The starting design is an antibody Fv modelled against the J domain of DnaJ-like protein 1 from Saccharomyces cerevisiae.

Target: DTEYYDLLGVSTTASSIEIKKAYRKKSIQEHPDKNPNDPTATERFQAISEAYQVLGDDDLRAKYDKYGRK

Starting design: VH: EVQLQQSGPELEKPGASVKISCKASGYDFLAYDMNWVKQSNGKSLEWIGNIDSDEEYTSYNQKFKGRATLTVDKSSSTAYMQLKSLTSEDSAVYYCARSLGPFTPLDYWGQGTTLTVSS VL: DIQMTQSPASLSASVGETVTITCRASKNINNFLAWYQQKQGKSPQLLVYNANILREGVPSRFSGSGSGTQFSLKINSLQPEDFGSYYCQHEFSFTLTFGGGTKLEIK

The two are predicted to dock like this:
Amino acid sequence: DTEYYDLLGVSTTASSIEIKKAYRKKSIQEHPDKNPNDPTATERFQAISEAYQVLGDDDLRAKYDKYGRK
Amino acid sequence: EVQLQQSGPELEKPGASVKISCKASGYDFLAYDMNWVKQSNGKSLEWIGNIDSDEEYTSYNQKFKGRATLTVDKSSSTAYMQLKSLTSEDSAVYYCARSLGPFTPLDYWGQGTTLTVSS
Amino acid sequence: DIQMTQSPASLSASVGETVTITCRASKNINNFLAWYQQKQGKSPQLLVYNANILREGVPSRFSGSGSGTQFSLKINSLQPEDFGSYYCQHEFSFTLTFGGGTKLEIK
Repeated sequence: DTEYYDLLGVSTTASSIEIKKAYRKKSIQEHPDKNPNDPTATERFQAISEAYQVLGDDDLRAKYDKYGRK
Repeated sequence: EVQLQQSGPELEKPGASVKISCKASGYDFLAYDMNWVKQSNGKSLEWIGNIDSDEEYTSYNQKFKGRATLTVDKSSSTAYMQLKSLTSEDSAVYYCARSLGPFTPLDYWGQGTTLTVSS
Repeated sequence: DIQMTQSPASLSASVGETVTITCRASKNINNFLAWYQQKQGKSPQLLVYNANILREGVPSRFSGSGSGTQFSLKINSLQPEDFGSYYCQHEFSFTLTFGGGTKLEIK
């Protein structure tokens, strides 16, 4: 299961720092305040946020790599 | 085990400066942000600012602009908050609190540092 | 900045009761809201993030709900260890603001 990695645009072998940098870039670019005329911006931002809540935490990432989104 | 250990209580006079430390352990310090929060009268919580431990970018609450300075020492995994031009209204408990990054919650908090500013 | 209005400011309840604490945001923050518990003399602790996701280890008697501008934290069947203060906080913008807090006291 690679969905969260795909949402952040990083390799499944990305380091924690690479994931952090990808998240900062993507979250700022996709923020609804930066995309006021895009009706899908809120859903994309929420998906990016959810991906990072898992991949940005070492323990949750390990569980995700083992069990997927479950 | 994630731990944020803050420096001890401070007693200062008006006009002075104070620097509070927050030593992190149990996680990759560079992969997270450090936030600072003021708690006044044992109740009100105010966010002071945030620092990216790796890139060292900072963001500040406008209320503290010009008075608060956030820094890190990567080699010791320690974050610092300096507050200058102290007044009695700065008497409060100050917390460091970790977040994953922008738009994420404060998942681990230090034990708090009590600052007393009195003449 | 986004204003967070929390109510009630204090609440008295008995062990076994169900209580609800509410939080209103001054603008749409979607589901980007966190709840914290602070016991007497301790640091705040994260309970809920993204409005309704319980942090690992938080008892299932806690639940968060809401989106947009109206949010609630519900505590079913109160236990002695649940008494303390509760704060909401938005996760939506580059600056953070907290609600004014709710002190939950034993009746």

H: and L: mark the antibody's heavy and light chains, each numbered sequentially, and unprefixed residues belong to the target. Every structure and binding change here is computed, not measured.

The Fv sits across a largely helical surface. Acidic residues in CDR-H1 and CDR-H2 pair with Lys20, Lys21 and Arg24. CDR-H3 lies in the middle, against Tyr23, Phe45 and Tyr52, while the light chain covers His31, Pro32, Thr42 and Gln46. This design is the current lead until a trial improves on it.

Trial 1, H:Glu55Arg, reverses a CDR-H2 charge that pairs with Lys21. Predicted affinity holds about level, so the current lead stays. The arginine finds no lasting contact, suggesting that this salt bridge contributes little.

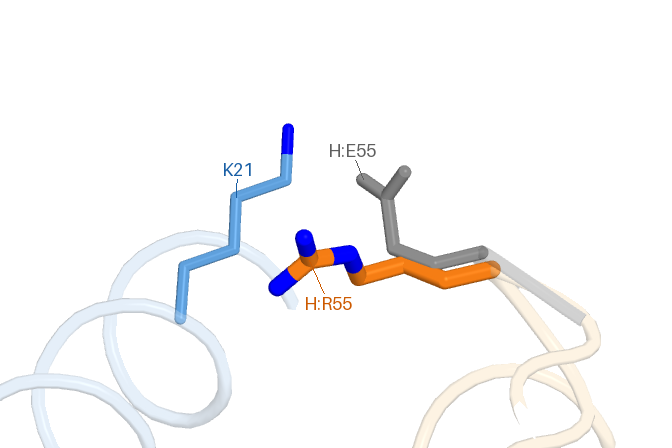
H:Glu55Arg near Lys21, with the old side chain gray, the new one orange and target residues blue. Throughout, dashed lines are the polar contacts of just the one model drawn; only those that persist from model to model count as bonds in the text.

Trial 2 is H:Glu55Arg + H:Phe103Pro + H:Thr104Ser. Besides the Lys21 partner, it replaces a CDR-H3 ring lying against Ser27, His31 and Phe45, and a threonine touching Tyr23 and Tyr52. The modelled interaction gets weaker. Proline keeps only Phe45, and serine merely grazes Gln53. Since the arginine alone is neutral, lost CDR-H3 packing is the likelier cause.

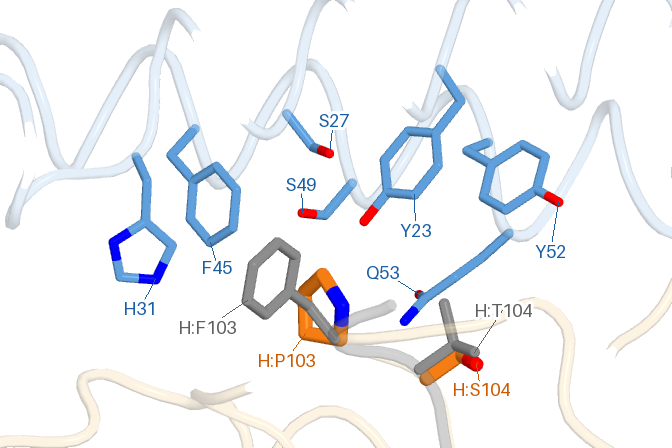
H:Phe103Pro + H:Thr104Ser with Tyr23, Ser27, His31, Phe45 and Tyr52.

In trial 3, H:Asp52Tyr removes CDR-H2 salt bridges to Lys20 and Arg24. Predicted affinity hardly moves, and the swap is not kept. The ring rests against both long side chains, perhaps making up for the lost charge pairing.

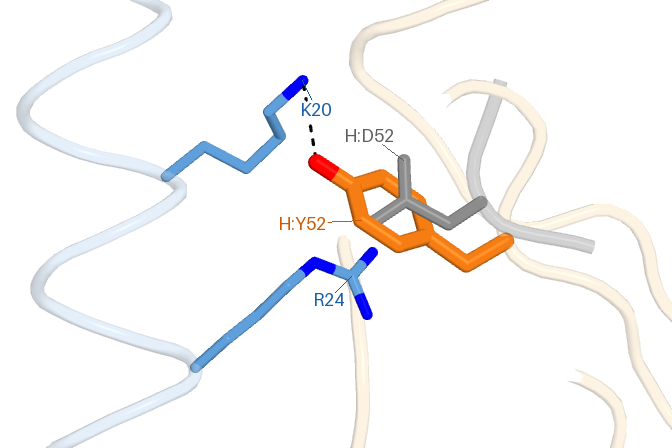
H:Asp52Tyr beside Lys20 and Arg24.

Trial 4 combines H:Glu55Leu + H:Gly101Arg + L:Phe92Leu. The glutamate pairs with Lys21, the CDR-H3 glycine skims Tyr23 and Tyr52, and the CDR-L3 phenylalanine contacts His31 and Pro32. Predicted affinity falls. The arginine presses against both tyrosines, L:Leu92 moves toward Thr42 and Phe45, and the Fv shifts, losing hydrogen bonds to Lys20, Tyr52 and Gly56. No single swap can be blamed.

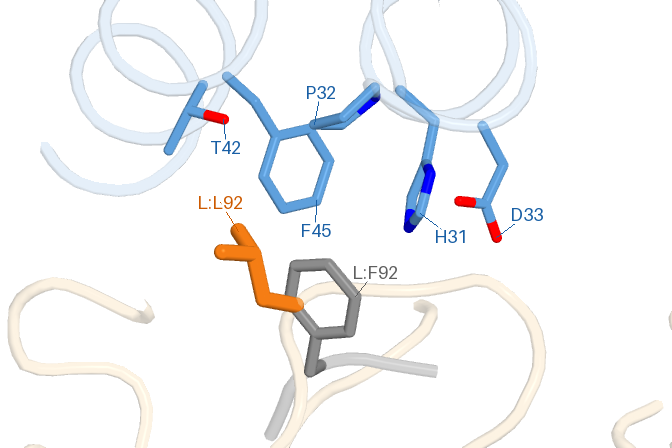
L:Phe92Leu among His31, Pro32, Asp33, Thr42 and Phe45.

Trial 5, H:Gly101Trp, changes only the glycine beside Tyr23 and Tyr52. The modelled interface deteriorates. Tryptophan meets Tyr23 and Arg24, but H:Leu100 loses Gln53 and Gly56, and H:Thr104 loses Tyr52. The added bulk seems to displace its neighbours.

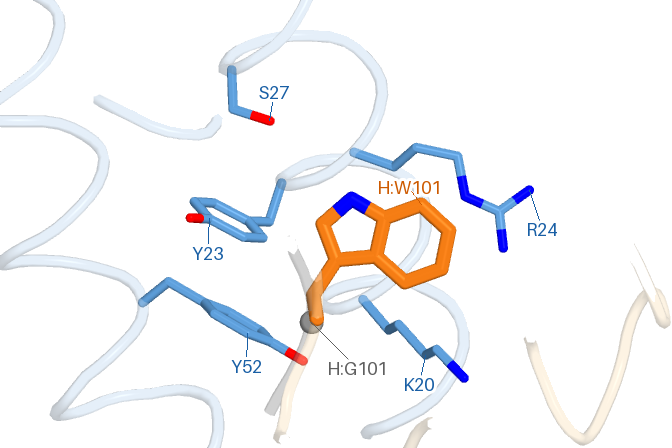
H:Gly101Trp near Tyr23, Arg24 and Tyr52.

Trial 6 is H:Leu30Lys + H:Gly101Arg + L:Glu56Leu. Along with that glycine, it replaces a CDR-H1 leucine whose backbone bonds to Lys20 and a CDR-L2 glutamate paired with Lys63. Predicted affinity decreases. Both of those contacts vanish, and although the arginine reaches Tyr23 and Tyr52, H:Pro102 loses its backbone bond to Tyr23. Crowding may again contribute.

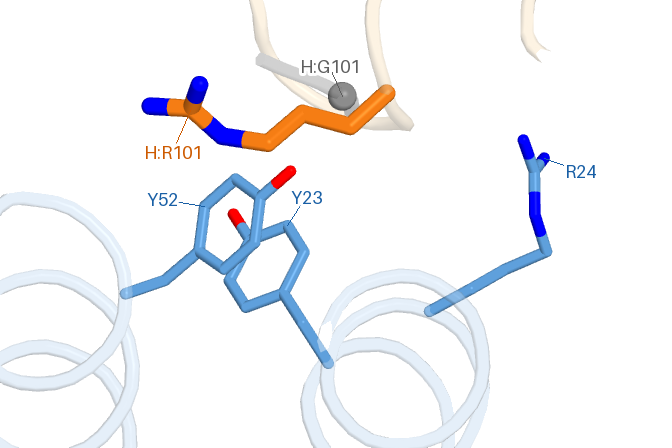
H:Gly101Arg with Tyr23, Arg24 and Tyr52.

In trial 7, H:Tyr32His alters a CDR-H1 residue that hydrogen-bonds to Lys20 through its backbone and to the backbone of Gly56 through its side chain. Predicted affinity rises, making this the current lead. The smaller ring keeps only the Lys20 bond, so the contacts do not explain the gain.

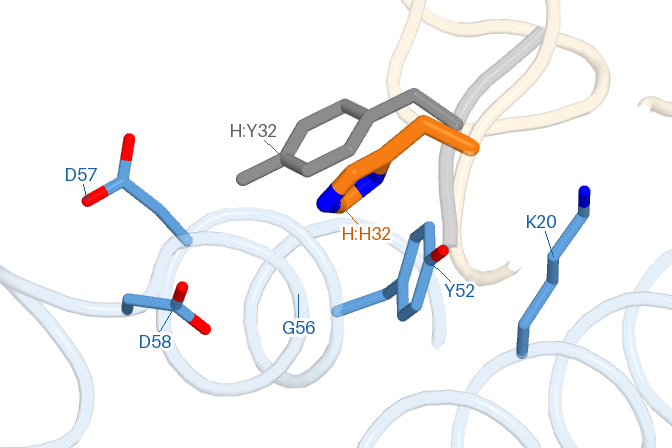
H:Tyr32His near Lys20, Tyr52, Gly56 and Asp57.

Trial 8, H:Gly101Leu, puts a branched side chain where glycine brushes Tyr23 and Tyr52. Predicted affinity falls sharply. Leucine touches Lys20, Tyr23, Arg24 and Tyr52, yet packing on Tyr52, Gln53 and Gly56 is lost elsewhere. Every replacement tried here accompanies a loss, so the loop probably needs glycine's small size or backbone freedom.

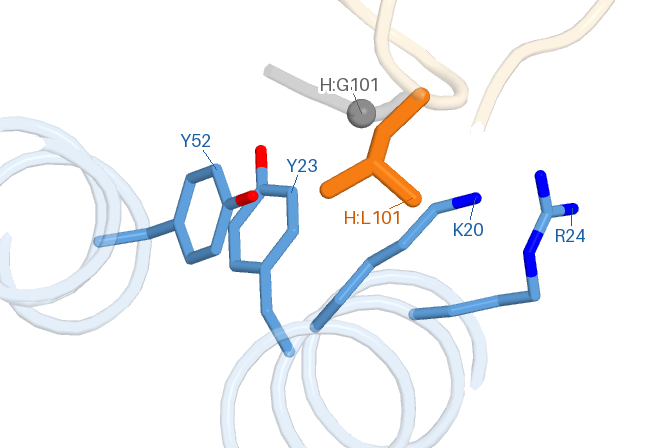
H:Gly101Leu among Lys20, Tyr23, Arg24 and Tyr52.

Trial 9 makes H:Asp33Gln + H:Phe103Trp + H:Thr104Tyr. The CDR-H1 aspartate pairs with Lys20 and Arg24, while the other two cover Ser27, His31, Phe45, Tyr23 and Tyr52. The modelled interaction gets much weaker. The larger rings reach more of the target, but glutamine makes no lasting contact and H:Asp52 parts from Arg24. Lost charge pairing, crowding or both could be responsible.

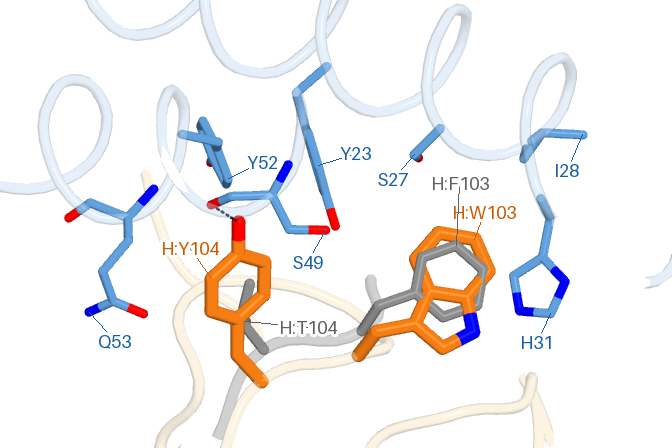
H:Phe103Trp + H:Thr104Tyr with Tyr23, Ile28, His31, Ser49, Tyr52 and Gln53.

Trial 10, H:Phe103Gly, removes the ring facing Ser27, His31 and Phe45. Predicted affinity decreases. The glycine backbone bonds to Ser49 and Gln53, which apparently cannot replace the aromatic packing, and salt bridges to Lys21 also disappear.

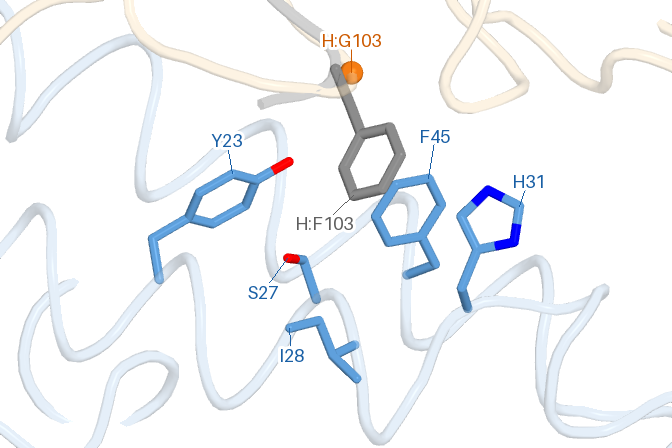
H:Phe103Gly near Ser27, Ile28, His31 and Phe45.

In trial 11, L:Asn30Leu replaces a CDR-L1 asparagine resting on Thr42. The modelled interface improves, and the swap joins the current lead. Leucine spans Thr42 and Gln46, probably covering their nonpolar atoms better than an amide does.

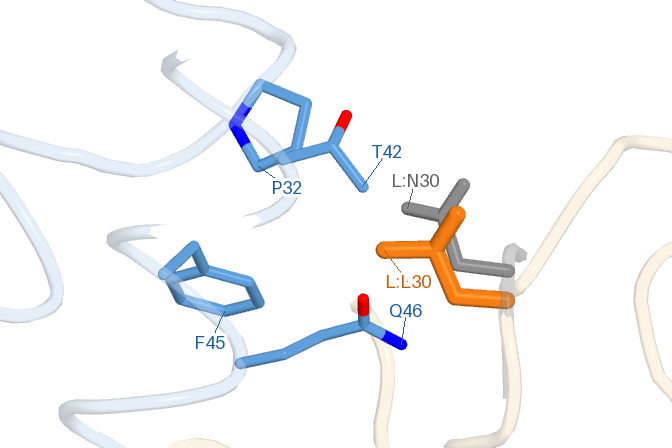
L:Asn30Leu beside Thr42, Phe45 and Gln46.

Trial 12 brings together H:Asp28Ile + L:Phe92Tyr + L:Leu96Tyr. The CDR-H1 aspartate grazes Ile17, the phenylalanine contacts His31 and Pro32, and the CDR-L3 leucine has no regular partner. Predicted affinity increases, and all three carry forward. L:Tyr92 keeps His31 and hydrogen-bonds to Asp33, H:Ile28 brushes Ser16 and Ile17, and L:Tyr96 stays clear of the target. The new hydrogen bond is plausibly useful, but the gain belongs to the set.

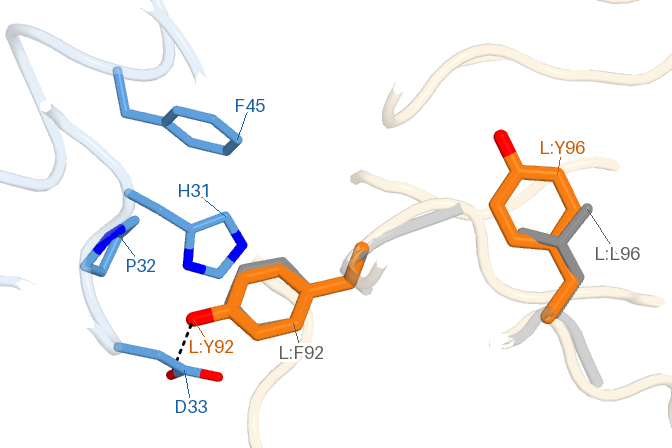
L:Phe92Tyr + L:Leu96Tyr with His31, Pro32, Asp33 and Phe45.

Trial 13, H:Pro102Ile, changes a CDR-H3 proline that lies against Tyr23 and Arg24 and bonds to Tyr23 through its backbone. The modelled interaction gets stronger, giving a new current lead. Isoleucine keeps that bond and the Arg24 contact while reaching Ile28. This hydrophobic match may outweigh the salt bridge that H:Asp52 loses to Arg24.

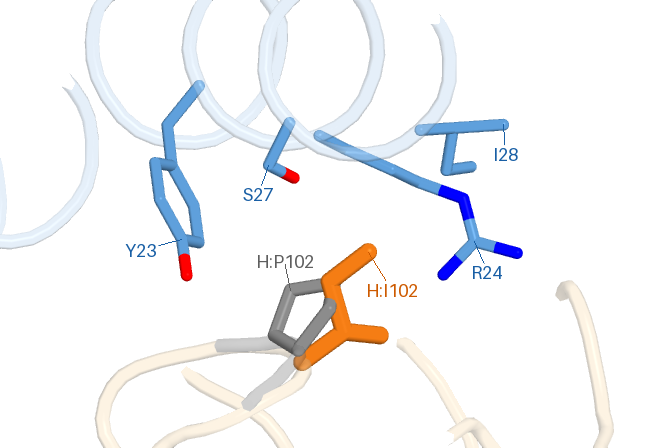
H:Pro102Ile among Tyr23, Arg24, Ser27 and Ile28.

Trial 14, H:Phe103Tyr, adds a hydroxyl to the ring against Ser27, His31 and Phe45. Predicted affinity is essentially unchanged, so phenylalanine stays. Tyrosine touches the same residues, suggesting that the ring does the work.

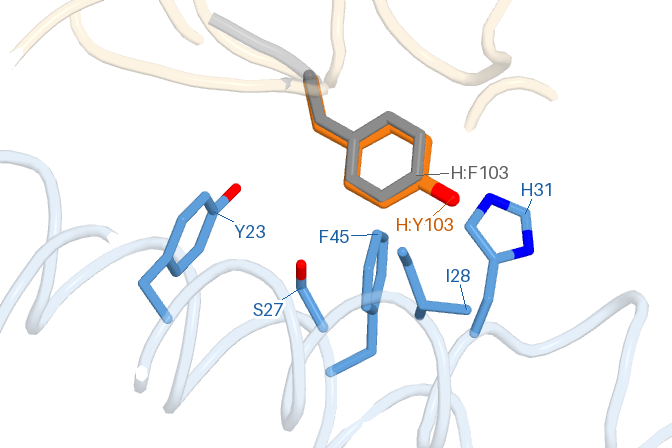
H:Phe103Tyr near Ser27, His31 and Phe45.

In trial 15, H:Leu30Met replaces a leucine that touches Ile17 and bonds to Lys20 through its backbone. The modelled interaction stays about as strong, and leucine remains. Methionine, similarly hydrophobic, reproduces both contacts.

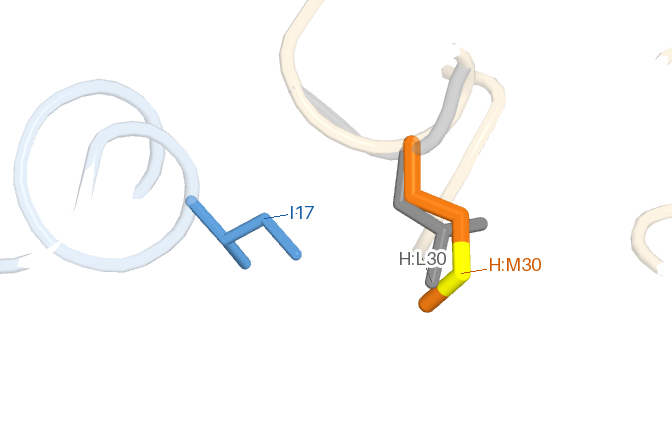
H:Leu30Met beside Ile17.

Trial 16, L:Tyr92Pro, removes the ring that contacts His31 and hydrogen-bonds to Asp33. Predicted affinity falls. Proline keeps the backbone bond to His31 and touches Phase-shared neighbour Phe45, but gives up Asp33 and the packing on His31, which likely accounts for the loss.

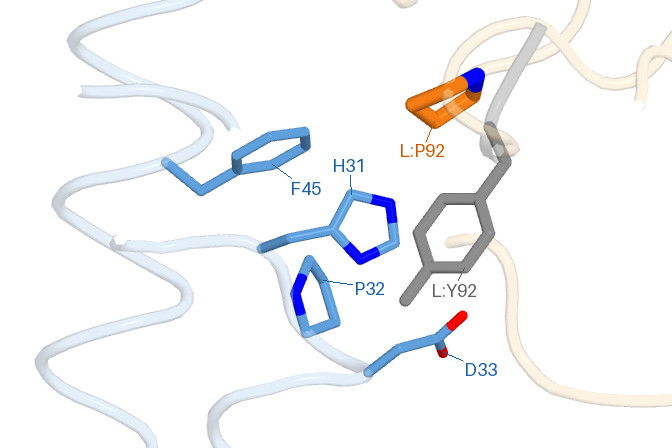
L:Tyr92Pro with His31, Pro32, Asp33 and Phe45.

Trial 17, L:Ser93Asp, charges a CDR-L3 position with no consistent target contact. Predicted affinity stays about level, and the current lead stands. The aspartate sits near the like-charged Asp33, with any repulsion perhaps offset by new hydrogen bonds to Gly56 and Gln46 elsewhere.

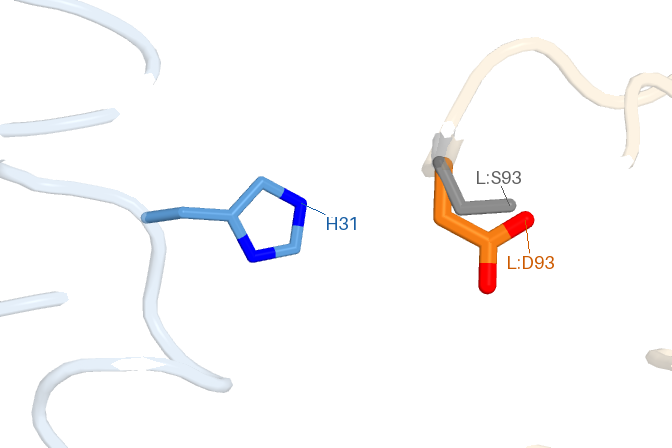
L:Ser93Asp near His31.

The best design is the one from trial 13, carrying H:Asp28Ile + H:Tyr32His + H:Pro102Ile + L:Asn30Leu + L:Phe92Tyr + L:Leu96Tyr. Its predicted affinity is far higher than the starting design's, and its interface is modelled with confidence.

Final design: VH: EVQLQQSGPELEKPGASVKISCKASGYIFLAHDMNWVKQSNGKSLEWIGNIDSDEEYTSYNQKFKGRATLTVDKSSSTAYMQLKSLTSEDSAVYYCARSLGIFTPLDYWGQGTTLTVSS VL: DIQMTQSPASLSASVGETVTITCRASKNILNFLAWYQQKQGKSPQLLVYNANILREGVPSRFSGSGSGTQFSLKINSLQPEDFGSYYCQHEYSFTYTFGGGTKLEIK

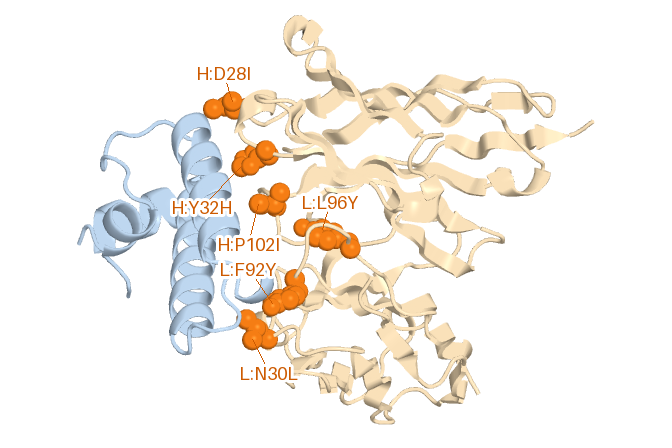
The final complex, with the target pale blue, the binder pale orange and side chains that differ from the start as orange spheres.

Against this target, the predictions favor a closely fitted CDR-H3: H:Leu100 on Tyr52, glycine at H:101, a branched hydrophobic residue at H:102 reaching Ile28, and phenylalanine or tyrosine at H:103 against His31 and Phe45. Around it, they favor leucine at L:30 over Thr42 and Gln46, tyrosine at L:92 toward His31 and Asp33, and histidine over tyrosine at H:32. Leucine and methionine serve about equally at H:30 beside Ile17.

The charge pairs at H:52 and H:55 each appear replaceable. H:Asp33, opposite Lys20, is never tested alone and is safer kept. The predictions argue against adding bulk at H:101 or removing the rings at H:103 and L:92, and they warn that a side chain touching more of the target can still cost its neighbours their fit.